# Mutating a nanobody against a bacterial target

The target is a bacterial pyridoxamine 5'-phosphate oxidase N-terminal domain-containing protein.

Target sequence: MLTPEQERFIAMQRVARLATADARGQPHVVPVCFVFLGGGFYIPVDEKPKRTLRLKRLRNIQENPRVALLVDTYDEDWRGLAWVMVQGEAEVLEGGPECREAVAALREKYPQYRAMALEERPMVRIRPQRAIAWAFAAAEGQPS

Starting nanobody, numbered sequentially along the chain: EVQLVESGGGLVQAGGSLRLSCVASGIGSSLFSMAWYRQPPGNERDWVATIAFDSTAYADSVKGRFTVSRDNAKNTLYLQMNSLEPEDTATYYCWDYQRKIWGQGTLVTVSS

Structure prediction before any mutation:
């Protein structure tokens, strides 16, 4: 699954890209804030008021729980390029101790969330099933 | 808030060895993707070695002689330099790819 090195890389990242798809396979990708906690990822629902109950990513997860989450780093010295893609199943949580723990972790990582009522909003949880990692330095060292 | 400090440089005779350290300090100072660079007198900084995940890569001029490693418990990056040559004389810097910060450098002088 995730190695300790992959978990450390993920923990250093502040933005991930969440990919979802509807039942017909139409892809949807957005940037998200997240925490990795207890072997899972927790993603808060949009911090600004919108048509929250009809968010495309929540609808997609109901129709198709398979998701991908990508974290990466960019550097002009490409030898430092790296990414991790996590594939797994997403679930929309509507409260409880797990959500409260995730909200606390989110507020520690992102102080901006302390001013938001995250407890009253859904939380996306992703259970990792597969991880793929890449680093430019590893590609340089690979034999053919 | 995170700072990188190199150490271990000095004067060494050709054929000798040195081990450089780069210690990260400050809150949240965990290391991940790191590199060593060197700047010979009067020249530009040249890449020496990179470590990311469990993979390493080296410049051709140091391959087989230098080894980069990382001790995550100590937030320390190392460069083991063996079979040193006068051409290895330079100020050595560590680079943090995630944070985009340099250390201040440590001078290595290899005399014949």
């Amino acid at each position: 699954m995730l190695t300790p090195e992959q978990e450390r890389f993920i923990a250093m990242q502040r933005v991930a890209r969440l990919a979802t798809a509807d039942a017909r396979g139409q892809p949807h990708v957005v940037p998200v804030c997240f925490v990795f906690l207890g072997g899972g990822f927790y993603i808060p629902v949009d911090e600004k008021p919108k048509r929250t109950l009809r968010l495309k990513r929540l609808r997609n997860i109901q129709e198709n729980p398979r998701v991908a989450l990508l974290v990466d780093t960019y550097d002009e010295d490409w030898r430092g390029l790296a990414w991790v893609m996590v594939q797994g199943e997403a679930e929309v949580l509507e409260g409880g101790p797990e959500c409260r723990e995730a909200v606390a972790a989110l507020r520690e990582k992102y102080p901006q969330y302390r001013a938001m009522a995250l407890e009253e909003r859904p939380m996306v949880r992703i259970r990792p099933q597969r991880a793929i990692a890449w680093a430019f330095a590893a590609a340089e060292g690979q034999p053919s | 808030e995170v700072q990188l400090v190199e150490s271990g440089g000095g004067l060494v005779q050709a054929g000798g060895s040195l081990r450089l350290s780069c210690v990260a300090s400050g809150i949240g100072s965990s290391l991940f993707s790191m590199a060593w660079y060197r700047q010979p007198p009067g020249n530009e900084r040249d890449w020496v070695a990179t470590i990311a995940f469990d993979s390493t890569a080296y410049a051709d001029s140091v391959k087989g002689r230098f080894t980069v490693s990382r001790d995550n418990a100590k937030n320390t990056l190392y460069l083991q330099m063996n079979s040193l040559e006068p051409e290895d004389t330079a100020t050595y810097y560590c680079w943090d790819y995630q944070r985009k910060i340099w250390g201040q450098g440590t001078l290595v002088t290899v005399s014949s």

All structures and binding outcomes described here were computed, and none was measured.

## 1. S33W+R99N

The first candidate left predicted affinity essentially unchanged, so the starting nanobody remained the current lead. In CDR1, Ser33 had only grazed target Gly80, whereas tryptophan lay against Phe9, Gly80, Leu81 and Ala82. CDR3 position 99 stayed at the fringe of target Met12. Losses elsewhere, including the hydrogen bond from binder Tyr37 to target Asp77, may have offset the added packing.

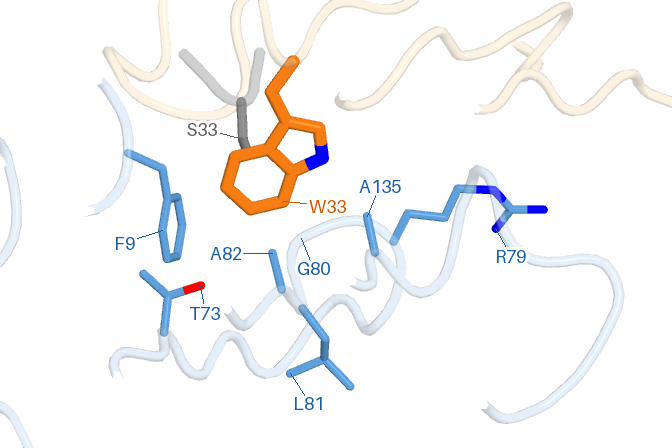
S33W near target Phe9, Gly80, Leu81 and Ala82, with the old side chain gray, the new one orange and target residues blue. Here and below, any dashes link polar atoms that lie close in one sampled model; the description keeps to bonds found in a majority of the models.

## 2. Y97N+Q98N

These CDR3 mutations were predicted to weaken binding and were dropped. Binder Tyr97 had rested on target Asp75, Asp77, Arg79 and Gly80, hydrogen-bonding to Asp77, while Gln98 lay against target Met12. The shorter asparagines may have lacked the reach to replace them, but the model could not place this candidate reliably.

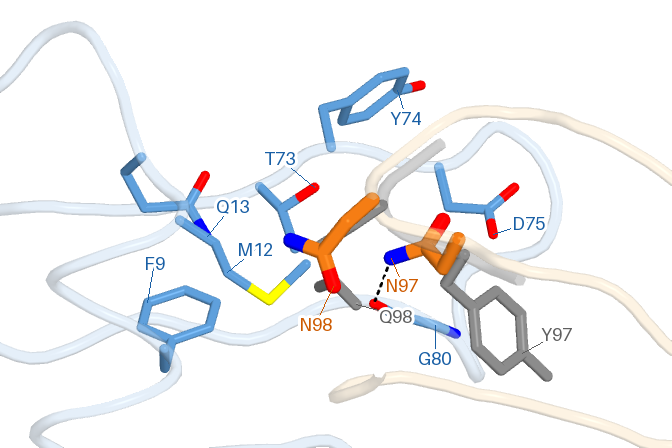
Y97N+Q98N with target Met12, Gln13, Asp75 and Gly80.

## 3. F53A

F53A brought a predicted loss and was rejected. The CDR2 phenylalanine had sat between the target's helical Glu5, Gln6 and Phe9 and its strand residues Val84, Ala133 and Ala135. No dependable pose emerged with alanine, suggesting that the ring anchored the nanobody in this largely nonpolar site.

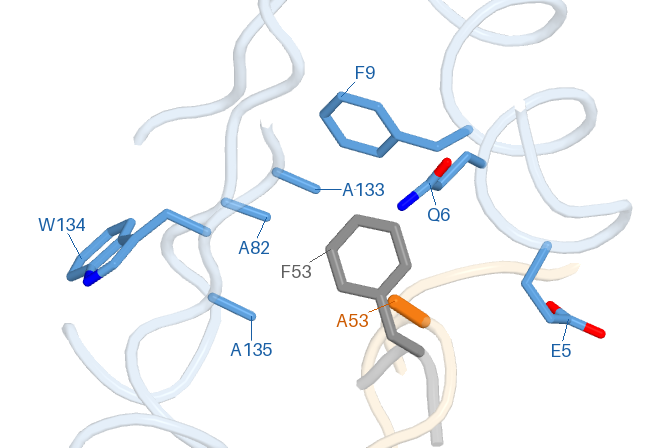
F53A among target Glu5, Gln6, Phe9, Ala133 and Ala135.

## 4. T50I+D54G

Predicted binding held steady with this CDR2 pair, and the current lead stayed. Ile50 packed against target Arg79 and Ala137, which threonine had only brushed. Gly54 removed a negative charge near target Glu5 and hydrogen-bonded to it through the backbone. However, binder Asn72 lost its own hydrogen bond to Glu5, so one polar contact was traded for another.

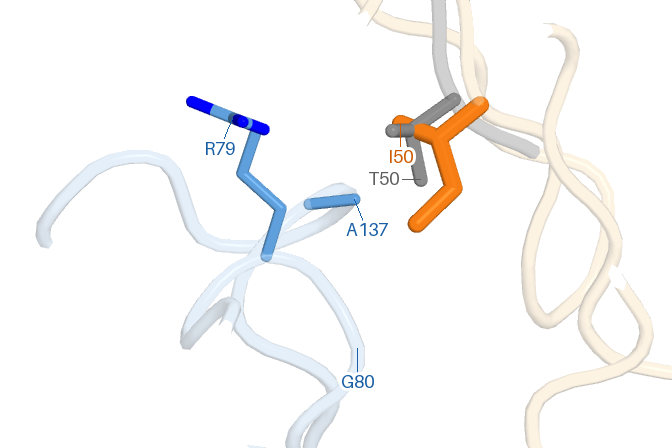
T50I beside target Arg79, Gly80 and Ala137.

## 5. S33R+A52I

This candidate was predicted to strengthen binding and became the current lead. Unlike serine, Arg33 reached target Phe9 and hydrogen-bonded to the Gly80 backbone. In CDR2, Ile52 packed against target Gly80 and Ala135, where alanine had scarcely reached Ala135. Small target residues plausibly left room for both longer side chains, though their contributions could not be separated.

Binder Tyr37 also gained a hydrogen bond to target Arg79, while Tyr97 lost its bond to Asp77.

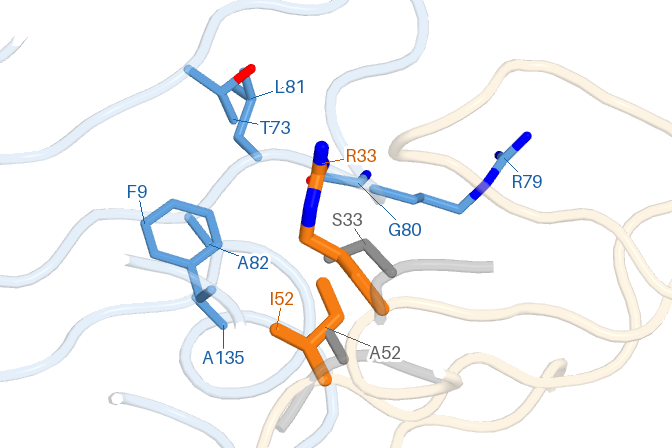
A52I+S33R near target Phe9, Gly80, Ala82 and Ala135.

## 6. D54Y+A57F

Predicted affinity decreased with these CDR2 aromatics, and neither was kept. Tyr54 replaced the like-charge pairing with target Glu5 by a hydrogen bond and packed against Thr3 and Glu5. Phe57 extended alanine's contact with target Ala137 to Ala138. Yet binder Phe53 came away from target Val84 and Ala133, and Ser55 from Ala138. The added bulk may have unseated the loop's anchor.

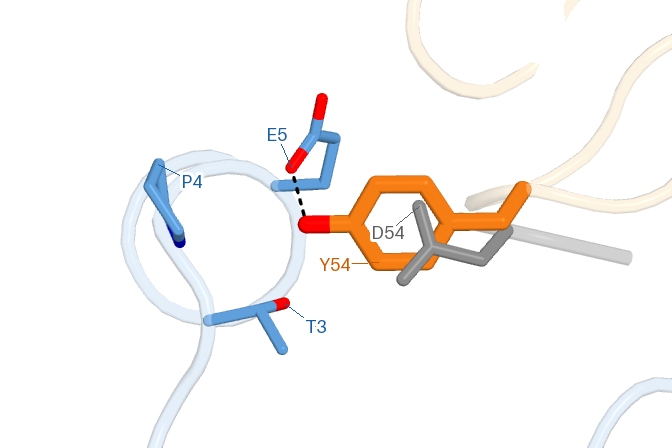
D54Y beside target Thr3, Pro4 and Glu5.

## 7. F32V+T50W

The model found this candidate about as likely to bind as the current lead, which was retained. In CDR1, Phe32 had covered target Glu5, Arg8, Phe9 and Met12; valine kept only Arg8 and Phe9. Trp50 expanded threonine's contact with target Ala137 to Arg79, Ala135 and Ala138, and hydrogen-bonded to the Arg79 backbone. The flat result could have hidden opposing effects.

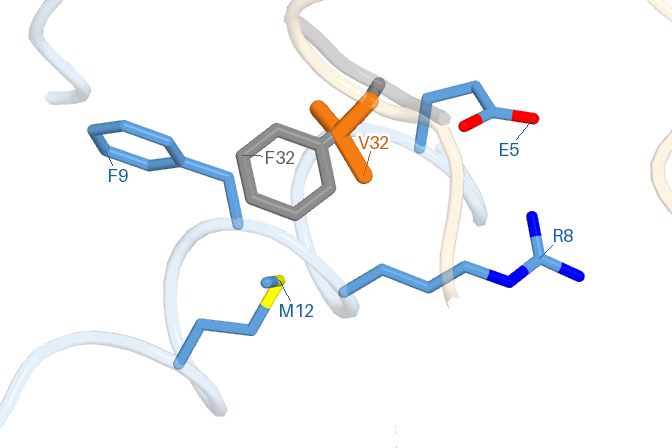
F32V against target Glu5, Arg8, Phe9 and Met12.

## 8. F32V

On its own, F32V produced a large predicted gain and became the current lead. Valine again kept target Arg8 and Phe9 while giving up Glu5 and Met12. Binder Arg33 now reached target Thr73, Tyr97 packed against Asp77, and Asp54 no longer sat close to Glu5.

A compact side chain may have let the neighboring loops settle better against the target, although the contacts did not fully explain so large an effect. The comparison with the previous candidate implied that Trp50 had canceled the benefit despite its extra contacts.

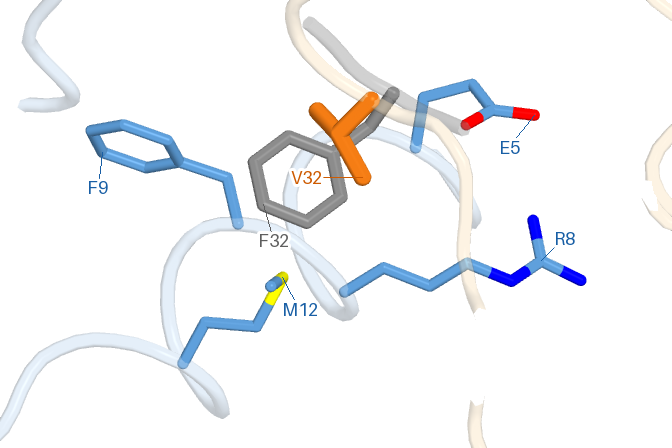
F32V as a single mutation, with target Glu5, Arg8, Phe9 and Met12.

## 9. F53R

F53R was predicted to diminish binding sharply and was discarded. Arginine formed a salt bridge with target Glu5 but abandoned the ring's packing against Gln6, Phe9, Ala82, Val84 and Ala133. As with alanine, the likely cost was leaving a hydrophobic site unfilled, and an exposed charge pair did not compensate.

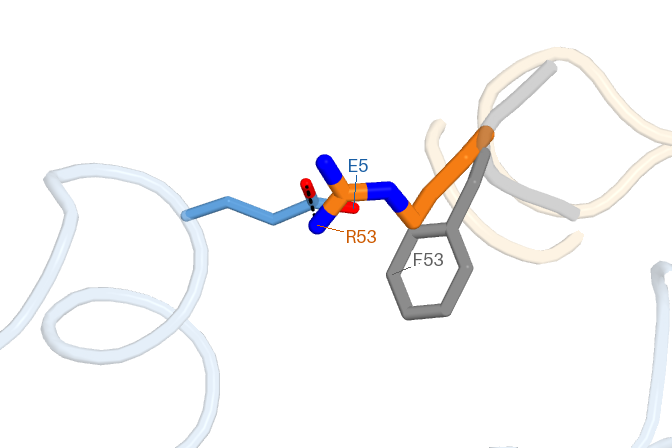
F53R beside target Glu5, with the old binder laid onto the new pose.

## 10. Q98I

A large predicted loss followed Q98I, so glutamine stayed. In the current lead, this CDR3 residue packed against target Met12 and hydrogen-bonded to Gln13. Isoleucine's branched, nonpolar side chain could not supply that bond, a possible reason for the loss, though there was no trustworthy pose to confirm it.

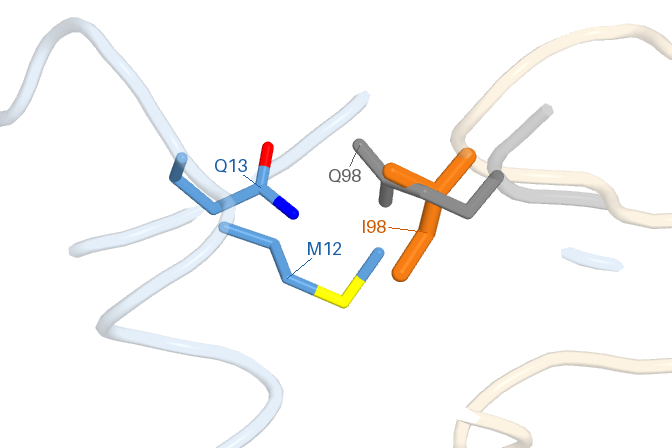
Q98I near target Met12 and Gln13.

## 11. S55R+A57G

These CDR2 mutations made no clear difference to predicted affinity and were set aside. Arg55 preserved serine's contact with target Ala138 and added a hydrogen bond to the Ala133 backbone. Gly57, lacking alanine's methyl group, only skimmed target Ala137 and Gly141. The new bond and the lost packing may have balanced out.

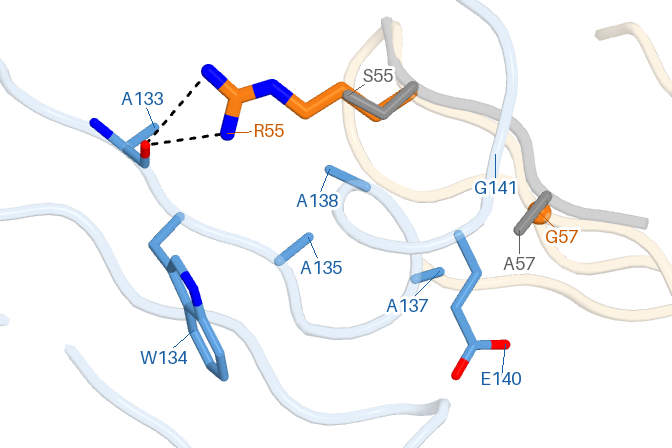
S55R+A57G along target Ala133, Ala137, Ala138 and Gly141.

## 12. S30T

S30T was neutral for predicted binding, leaving the current lead in place. The extra methyl group turned a glancing CDR1 contact with target Arg8 into packing, while binder Arg70 lost contact with target Glu5. This small exchange at the interface's edge apparently mattered little.

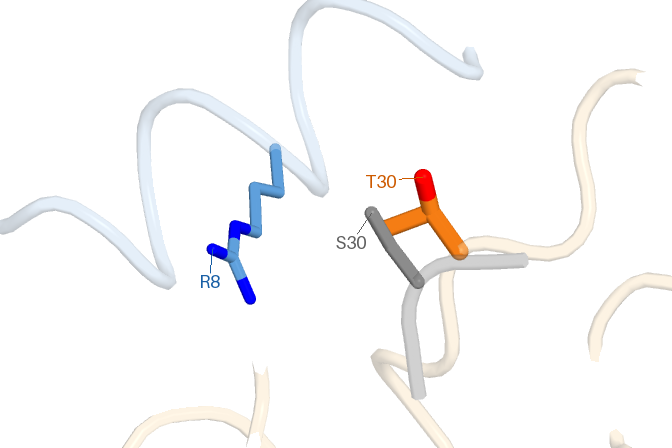
S30T next to target Arg8.

## 13. T50W+Y97W

Predicted affinity decreased steeply with this pair, which was rejected. Neither tryptophan found new partners: Trp50 touched target Ala137, as threonine had, and Trp97 shared tyrosine's contacts with Asp77, Arg79 and Gly80. Meanwhile, binder Ser55 and Ala57 lost their hold on target Ala138 and Ala137. Bulk at position 50 may have pushed CDR2 away, consistent with its earlier apparent cost, but Trp97 could also have contributed.

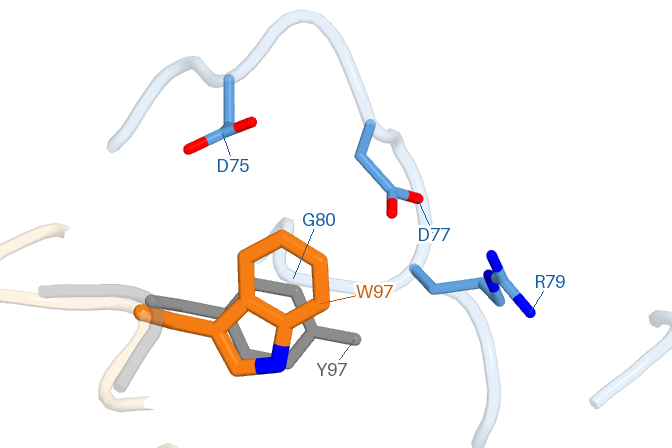
Y97W against target Asp75, Asp77, Arg79 and Gly80.

## 14. R33T

This mutation made the nanobody less likely to bind, by the model, and arginine was retained. Threonine still touched target Phe9 but lost Thr73 and the hydrogen bond to the Gly80 backbone. Binder Tyr97 shifted from target Arg79 to Asp75, and Gln98 gained contacts with Phe9, without rescuing the result. This single change suggested that arginine's length and hydrogen-bonding tip were useful here.

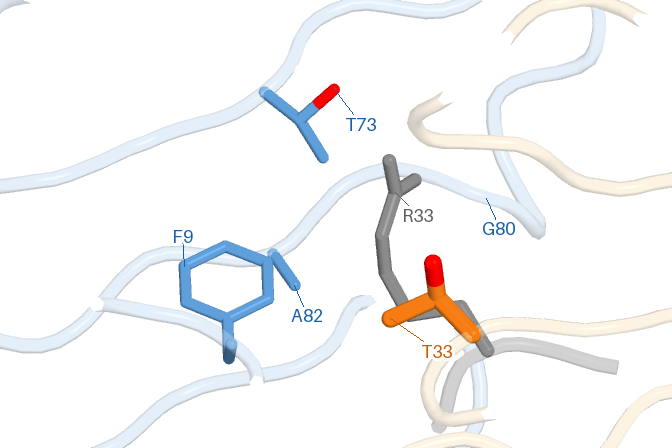
R33T among target Phe9, Thr73, Gly80 and Ala82.

## 15. S30G+S55F

The pair was predicted to boost binding and became the current lead. Where Ser55 had packed only against target Ala138, phenylalanine spread across Trp134, Ala135, Ala138 and Pro143, a nonpolar surface suited to a ring. Gly30 remained marginal near target Arg8 and Met12, but neighboring binder Ser29 now packed against Met12. Either the added packing or a more flexible CDR1 could have helped.

The predicted gain came even though binder Asp54 returned near target Glu5, Asn72 lost its hydrogen bond to Glu5, and Tyr97 left Asp77.

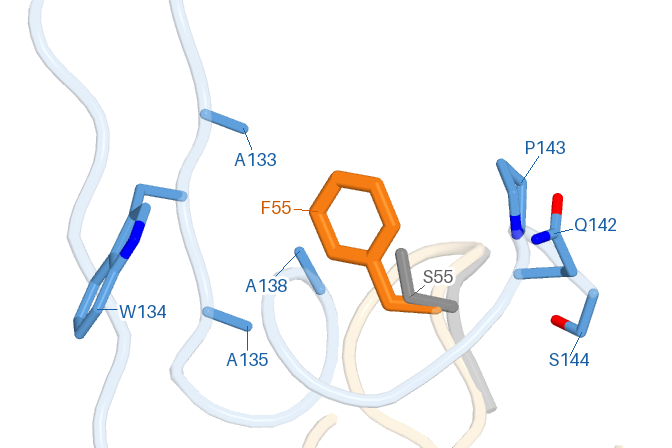
S55F beside target Trp134, Ala135, Ala138 and Pro143.

## 16. D54L+Y97N

This candidate suffered a large predicted loss and went no further. Leu54 removed the like charge but hardly reached target Glu5. Asn97 exchanged tyrosine's packing on target Arg79 and Gly80 for a hydrogen bond to Asp75, which also gained a salt bridge from binder Arg33. Binder Val32 lost the contact it had regained with target Met12, and Tyr37 lost its bond to Arg79. Both candidates carrying Asn97 fared poorly, hinting that the ring mattered, though neither isolated it.

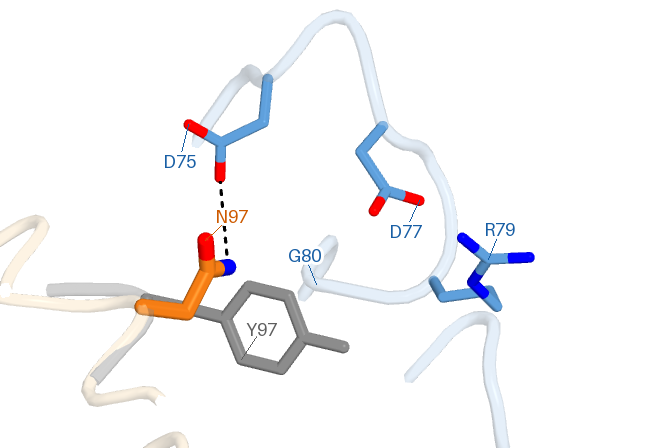
Y97N near target Asp75, Asp77, Arg79 and Gly80.

## 17. F53Y+D54Q

These mutations were predicted to weaken binding, so the current lead stood. Tyr53 kept most of phenylalanine's contacts, swapped target Val84 for Ala135, and hydrogen-bonded to the Trp83 backbone. Gln54 left target Glu5 and just grazed Ser144, while binder Phe55 lost target Trp134. Accommodating the hydroxyl may have shifted CDR2, but the glutamine could equally have been responsible.

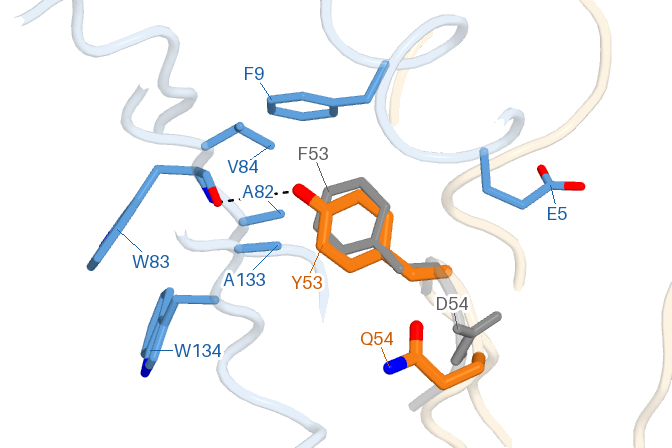
F53Y+D54Q with target Glu5, Phe9, Trp83, Val84 and Trp134.

## What the predictions favor against this target

The best design was candidate 15, carrying S30G+F32V+S33R+A52I+S55F. It showed a large predicted gain over the starting nanobody and a confidently modelled interface.

Final sequence: EVQLVESGGGLVQAGGSLRLSCVASGIGSGLVRMAWYRQPPGNERDWVATIIFDFTAYADSVKGRFTVSRDNAKNTLYLQMNSLEPEDTATYYCWDYQRKIWGQGTLVTVSS

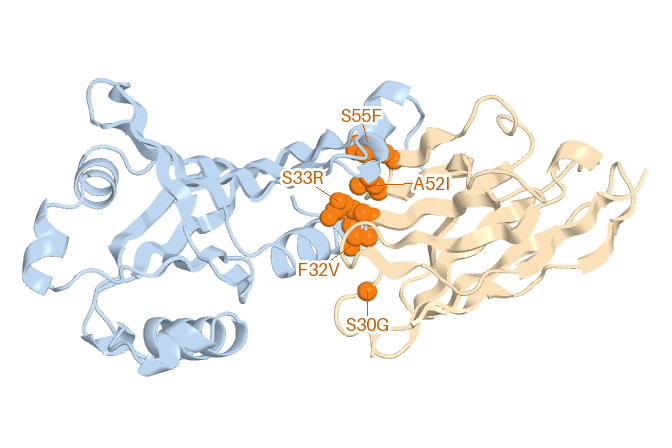
The whole final complex, with the target pale blue, the binder pale orange and side chains that differ from the start as orange spheres.

The predictions favored a hydrophobic CDR2. Binder Phe53 filled the site between the target's Glu5–Phe9 helix and its strand residues Ala82, Val84 and Ala133. Ile52 against target Gly80 and Ala135, and Phe55 across Trp134, Ala135, Ala138 and Pro143, extended that packing, though each arrived with a partner mutation.

In CDR1, the model preferred compact valine at position 32, facing target Arg8, Phe9 and Met12, and a long arginine at 33 to reach the Gly80 backbone. In CDR3, it favored keeping Gln98 against target Met12 and Gln13, and probably Tyr97 against Arg79 and Gly80. Binder Tyr37 and Lys100 supplied further polar contacts, the former to target Asp77 and Arg79, the latter to Asp75.

The predictions argued against a small or charged residue at binder position 53, isoleucine at 98 and tryptophan at 50. No candidate replacing Asp54 improved predicted binding, despite its proximity to target Glu5, although it was never changed alone. Overall, the model favored side chains sized to their sites, and new contacts rarely paid off when established packing was lost in exchange.